Client: One lysine stands out on this target, with hydrophobic and acidic binder side chains gathered around it. The protein is a Vibrio HAD-IA family hydrolase, possibly just one domain.

Target: MDGVYEVLDELKANNIAVCIASNAPHEKMAFTLPLAKLDQYFEGTVFSALDANAWKPDPKLLHYVMDKMQVSSEECLFIDDSLVGIQAGVEANVTTLYFSHAEPHKETTINSSYLHSITEMHQLLTFIR

Starting minibinder: QYSSFFDALREALEDIKNGRINLRAIIISGGLMTFLNIMREEGLLDKEVIEKMLDFFEKRDDRDEEDEELIEKLKRLRQ

Modelled complex:
Amino acid sequence: MDGVYEVLDELKANNIAVCIASNAPHEKMAFTLPLAKLDQYFEGTVFSALDANAWKPDPKLLHYVMDKMQVSSEECLFIDDSLVGIQAGVEANVTTLYFSHAEPHKETTINSSYLHSITEMHQLLTFIR
Amino acid sequence: QYSSFFDALREALEDIKNGRINLRAIIISGGLMTFLNIMREEGLLDKEVIEKMLDFFEKRDDRDEEDEELIEKLKRLRQ
Repeated sequence: MDGVYEVLDELKANNIAVCIASNAPHEKMAFTLPLAKLDQYFEGTVFSALDANAWKPDPKLLHYVMDKMQVSSEECLFIDDSLVGIQAGVEANVTTLYFSHAEPHKETTINSSYLHSITEMHQLLTFIR
Repeated sequence: QYSSFFDALREALEDIKNGRINLRAIIISGGLMTFLNIMREEGLLDKEVIEKMLDFFEKRDDRDEEDEELIEKLKRLRQ
């Protein structure tokens, strides 16, 4: 696999919806996403906390996104690199992957059956049924 | 020694291919710093891009704490 864009292409080919949920307003994301060459992957699926009138760690942001995508929490995987984000995912009862660029093996103090680290991805997969 | 933000997506994709999960949507959550880190990892954060970002963010009157952190990071990377 060559990188992030090939992963996104493959998800699209497998009919897996990809979306962004962010506390940032749309204008800042609309400026930044093209610079990262990510804008084409999220046409119509970029969601701001301003849309939902709810900001992480409030789980209502994720409930808003799941409603717009017409999916249940059991059909979603939520990925976030911040503690406020993973708290939102846990409180939304969505399988949540904690990923930190700065400390990829850092243990979190948040304890929930919905929360997994990247090093626990194997355990999560044996757990899902 | 560290994983990219999308390594977790790659692992989930393998499980979808193997039929181990019935996944319909992946919600990527992140702030502007998340996207900056992706740009660095993909080699997209050259001097021209840094200056464009600084010009956009520094002149805004709706800057929050994340914006200030982003500006400070960009200034350090410019050097």

How do they fit together?

Consultant: All structures and outcomes here are computed, with nothing measured experimentally. The binder's strand pairs between the target strands carrying Cys19 and Leu77. Its first helix lies by the target's N-terminal helix, while later helices and a loop surround target Phe31 and that lysine, Lys28.

Client: The first step gives the binder Leu13Tyr in its first helix and Leu23Pro in the following loop. What happens?

Consultant: Computed binding goes up. Leu13 touches target Glu10 and Leu11; tyrosine reaches Met1 and hydrogen-bonds to Glu10, plausibly suiting a partly polar spot. Pro23 only grazes target Cys76 and Leu77, where leucine rests. Neither substitution can take sole credit, and the pair becomes the reference.

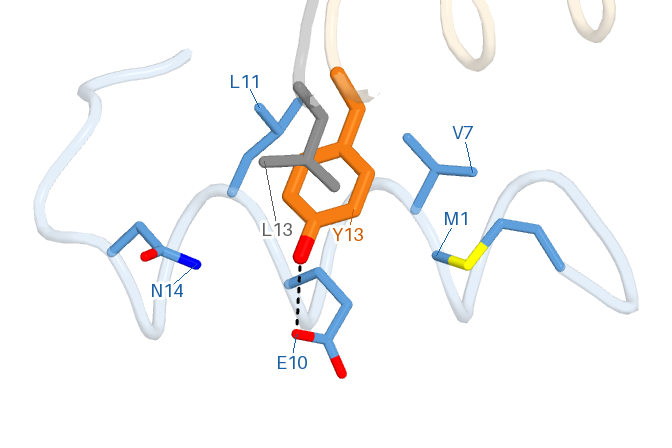
Leu13Tyr near target Met1, Glu10 and Leu11, with the old side chain gray, the new one orange and target residues blue. Throughout, dashed lines are the polar contacts of just the one model drawn; the text goes by what most predictions agree on, which may be fewer bonds.

Client: What about Ala8Pro and Met33Leu, in the first and second helices?

Consultant: The prediction hardly moves, so the reference stays. Position 8 trades target Phe99 for His116, perhaps an even exchange. Met33 only brushes target His101, so leucine has little to lose.

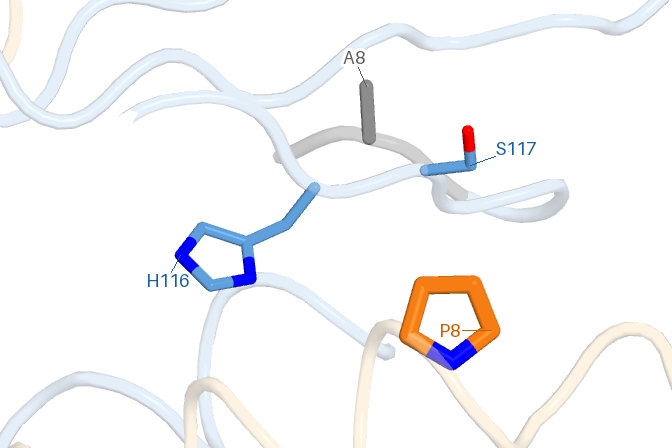
Ala8Pro near target His116 and Ser117, with the old binder overlaid on the new pose.

Client: And Gln1Ser at the tip, with Phe6Arg in the first helix?

Consultant: The modelled interface improves, making this the reference. Position 1 has no lasting contact either way. Arg6 keeps target Gly3 and Val4 but gives up phenylalanine's contacts with Met1 and Val7. Binder Ser3 gains backbone pairing with target Ala102, which may contribute, though the substituted residues' own contacts don't explain the gain.

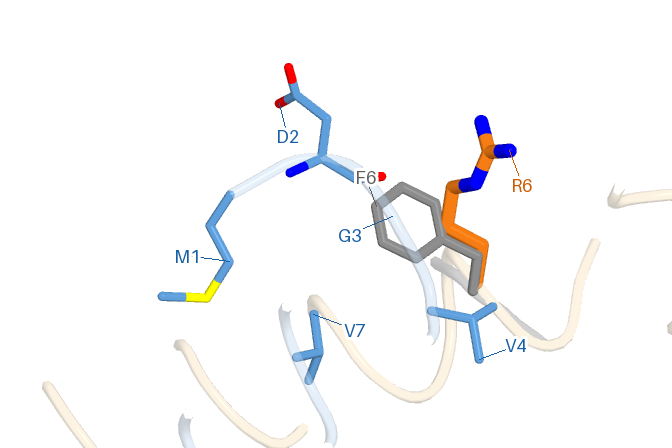
Phe6Arg beside target Met1, Gly3, Val4 and Val7.

Client: How do the loop substitutions Arg24Gln and Leu44Ala fare?

Consultant: They are predicted to weaken binding. Gln24 keeps the backbone pairing but loses arginine's salt bridge to target Glu75 and its contacts with Gln70 and Val71. Alanine falls short of target Ala36 and Lys37, which Leu44 covers. Either loss could matter.

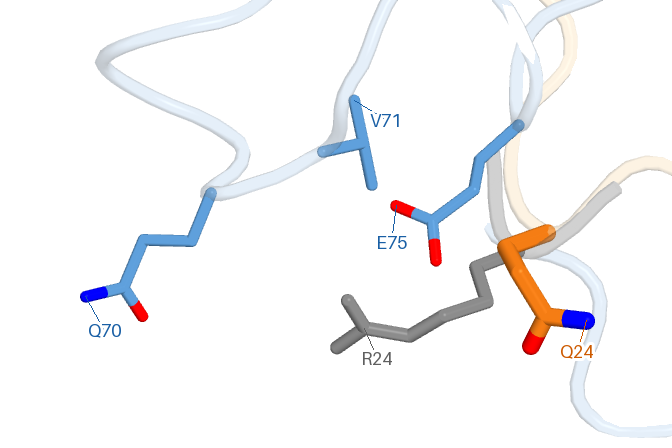
Arg24Gln beside target Gln70, Val71 and Glu75.

Client: Suppose the first helix takes Phe5Tyr and Ala12Arg?

Consultant: The calculation disfavors that, and the pose shifts. Tyr5 loses phenylalanine's hold on target Val4 and Phe99. Ala12 sits near hydrophobic target Leu77, Ile79 and Leu97, probably a poor home for a bulky charge; Arg12 ends up near the similarly charged Arg129.

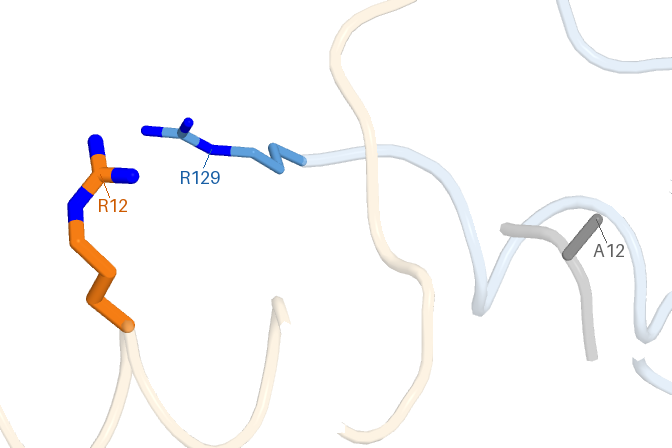
Ala12Arg near target Arg129, with the old binder overlaid on the new pose.

Client: What do Pro23Ala and Asp64Thr do in the loops?

Consultant: Computed binding holds about level, and the reference stands. Ala23 keeps target Cys76 but drops Leu77, apparently a dispensable contact. Position 64 only skims target Lys28 in either form.

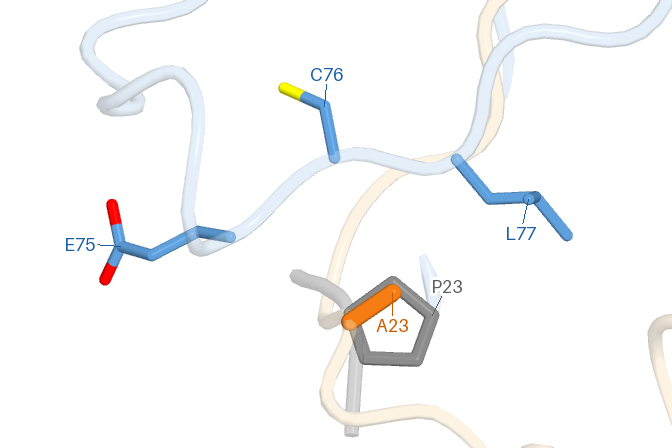
Pro23Ala beside target Glu75, Cys76 and Leu77.

Client: And Leu9Arg with Arg10Lys, neighbors in the first helix?

Consultant: Computed binding goes down. Leu9 nestles among target Val4, Val7 and Leu8, and Arg10 touches Asp2. The pose changes, and neither replacement finds a steady partner. A charge facing that hydrophobic patch is the likelier culprit.

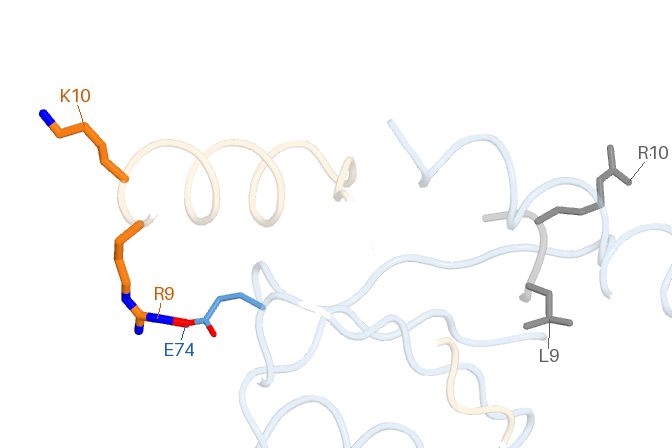
Leu9Arg and Arg10Lys with target Glu74, the old binder overlaid on the new pose.

Client: How about Arg24Gly, with Phe56Leu in the third helix?

Consultant: The modelled interface deteriorates sharply. Gly24 retains only backbone bonds, losing the salt bridge to target Glu75, and its flexibility may loosen the entry to the strand. Leu56 keeps target Phe31 but loses the ring's contact with Lys28. Their shares of the damage are unresolved.

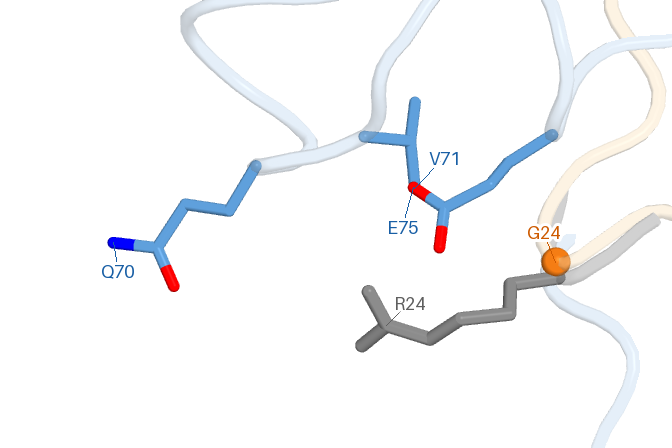
Arg24Gly beside target Gln70, Val71 and Glu75.

Client: What follows from Phe5Gln, with Lys52Arg in the third helix?

Consultant: That pair is expected to hurt. Polar Gln5 leaves target Val4 and Phe99 as the binder repositions. Position 52 stays at the fringe of target Phe31, so I suspect the missing aromatic ring.

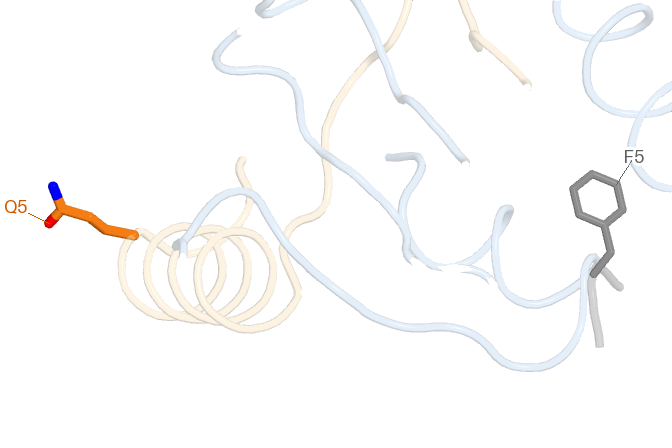
Phe5Gln, with the old binder overlaid on the new pose and no target residue close enough to draw.

Client: And Pro23Ala combined with Arg60Leu, also in a loop?

Consultant: The calculation sees little difference, so neither is kept. Ala23 again holds just target Cys76. Leu60 gives up a salt bridge to target Glu27 but also removes a positive charge beside Lys28, and those effects may cancel.

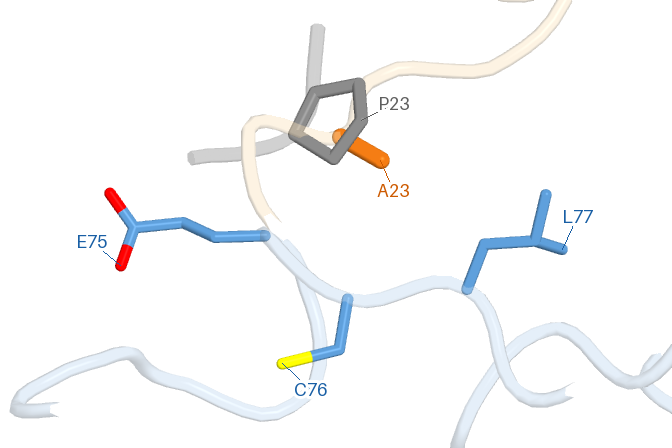
Pro23Ala with target Glu75, Cys76 and Leu77.

Client: What of Gly31Gln just after the strand, with Glu41Ser in the second helix?

Consultant: Predicted binding weakens. Gly31 only approaches target Ser22, whereas glutamine hydrogen-bonds to Asp81 and Ser82. Position 41 swaps its hydrogen bond from target His101 to the Met1 backbone. However, the pose shifts and binder Phe5 loses its partners, which may outweigh the new bonds.

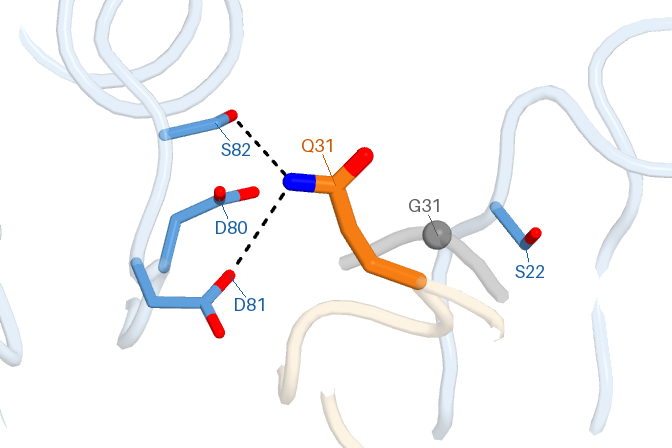
Gly31Gln near target Ser22, Asp80, Asp81 and Ser82.

Client: Does Lys52Arg with the loop substitution Asp62Ser change anything?

Consultant: The computed result is much the same, and the reference remains. Arg52 stays peripheral. Ser62 loses aspartate's backbone hydrogen bond and salt bridge to target Lys28, but binder Asp64 takes up a salt bridge there, apparently compensating.

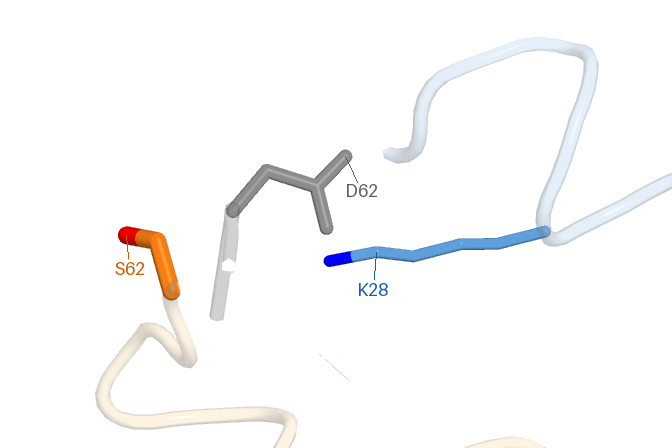
Asp62Ser near target Lys28.

Client: And Ser29Pro in the strand, with Asn37Gln in the second helix?

Consultant: They come out roughly neutral in the prediction and aren't retained. Ser29 hydrogen-bonds to target Ala21, Lys56, Asp80 and Ile79. Proline forms none of those bonds, but fits against Ile79, Asp80 and Phe99, so packing may stand in for them. Gln37, like asparagine, leans on target His101.

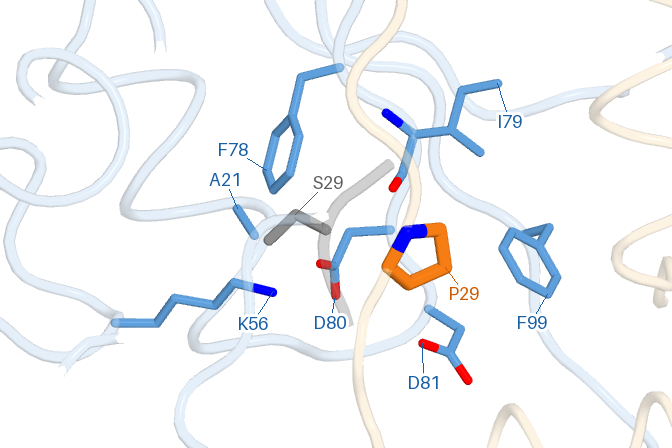
Ser29Pro among target Ala21, Lys56, Ile79, Asp80 and Phe99.

Client: What about Leu9Glu, with Asp67Glu in the fourth helix?

Consultant: The modelled interface deteriorates. Glu67 preserves the salt bridge to target Lys28, but Glu9 abandons Val4, Val7 and Leu8, and the pose moves. Together with the arginine result, this suggests the patch rejects either charge.

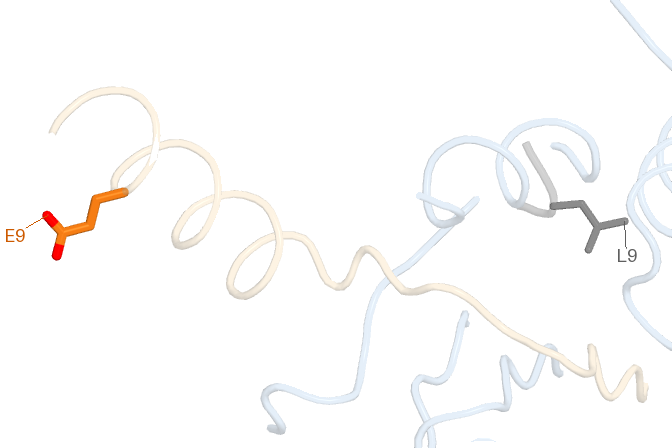
Leu9Glu, with the old binder overlaid on the new pose and no target residue within drawing range.

Client: How do Leu32Lys and Thr34Ser fare in the second helix?

Consultant: They are disfavored by the calculation. Leu32 lies against target Ala24 and Lys28, while lysine makes no stable contact, perhaps repelled by Lys28. Ser34 loses threonine's hydrogen bond and snug fit with target Asp81. Both could contribute.

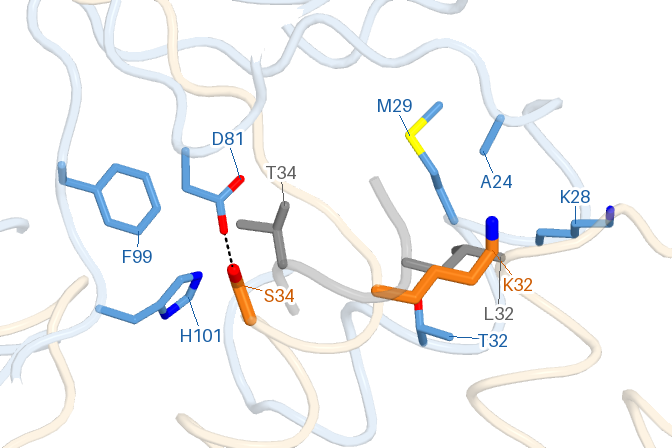
Leu32Lys and Thr34Ser near target Ala24, Lys28 and Asp81.

Client: And Phe5Trp, with Ile28Leu in the strand?

Consultant: Computed binding drops. The larger Trp5 moves from target Val4 and Phe99 to Ile20 and Phe42. Leu28 keeps isoleucine's backbone pairing and contact with target Phe42, and adds Ile79. I infer that tryptophan reseats the first helix unfavorably, though leucine also has less taste for strands.

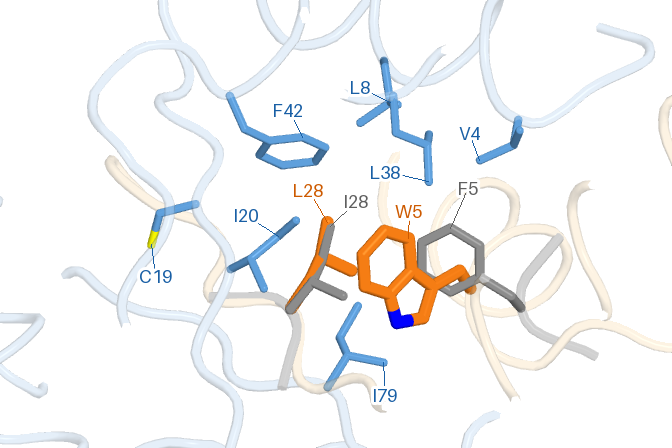
Phe5Trp and Ile28Leu among target Val4, Ile20, Phe42 and Ile79.

Client: Which design comes out best overall?

Consultant: The one carrying Gln1Ser, Phe6Arg, Leu13Tyr and Leu23Pro. Its interface is confidently modelled, and its predicted binding is far better than the start's.

Final sequence: SYSSFRDALREAYEDIKNGRINPRAIIISGGLMTFLNIMREEGLLDKEVIEKMLDFFEKRDDRDEEDEELIEKLKRLRQ

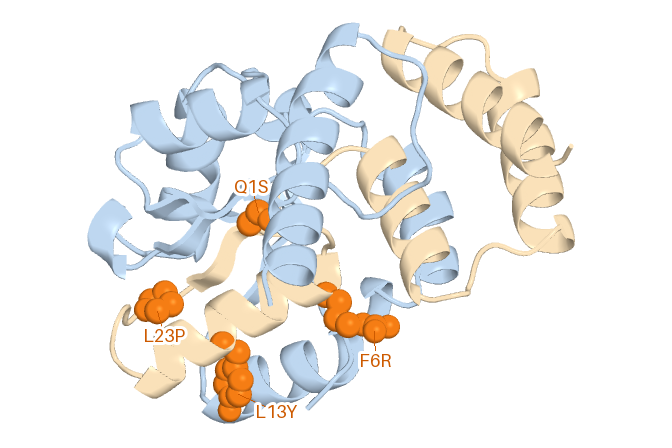
The final complex, with the target pale blue, the binder pale orange and side chains differing from the start as orange spheres.

Client: So what does this target want from a binder?

Consultant: The predictions favor a central strand, with hydrophobic Ile26, Ile27 and Ile28, paired between the target's strands, though those side chains are little tested. On the binder's first helix, they favor Phe5 against target Val4 and Phe99, Leu9 in the hydrophobic patch, and Tyr13 reaching target Glu10. Binder Arg24 appears to need its length and charge for target Glu75.

Further along the binder, they favor keeping hydrophobic Leu32, Leu44 and Phe56, Thr34 bonded to target Asp81, and some acidic partner for target Lys28. Positions 23, 29, 52, 60 and 62 look more tolerant. Designs fare worse in the calculation with charges at 9, 12 or 32, a larger or polar residue at 5, a shortened 24, or glutamine replacing Gly31. Since substitutions come in pairs, each single-position preference remains an inference.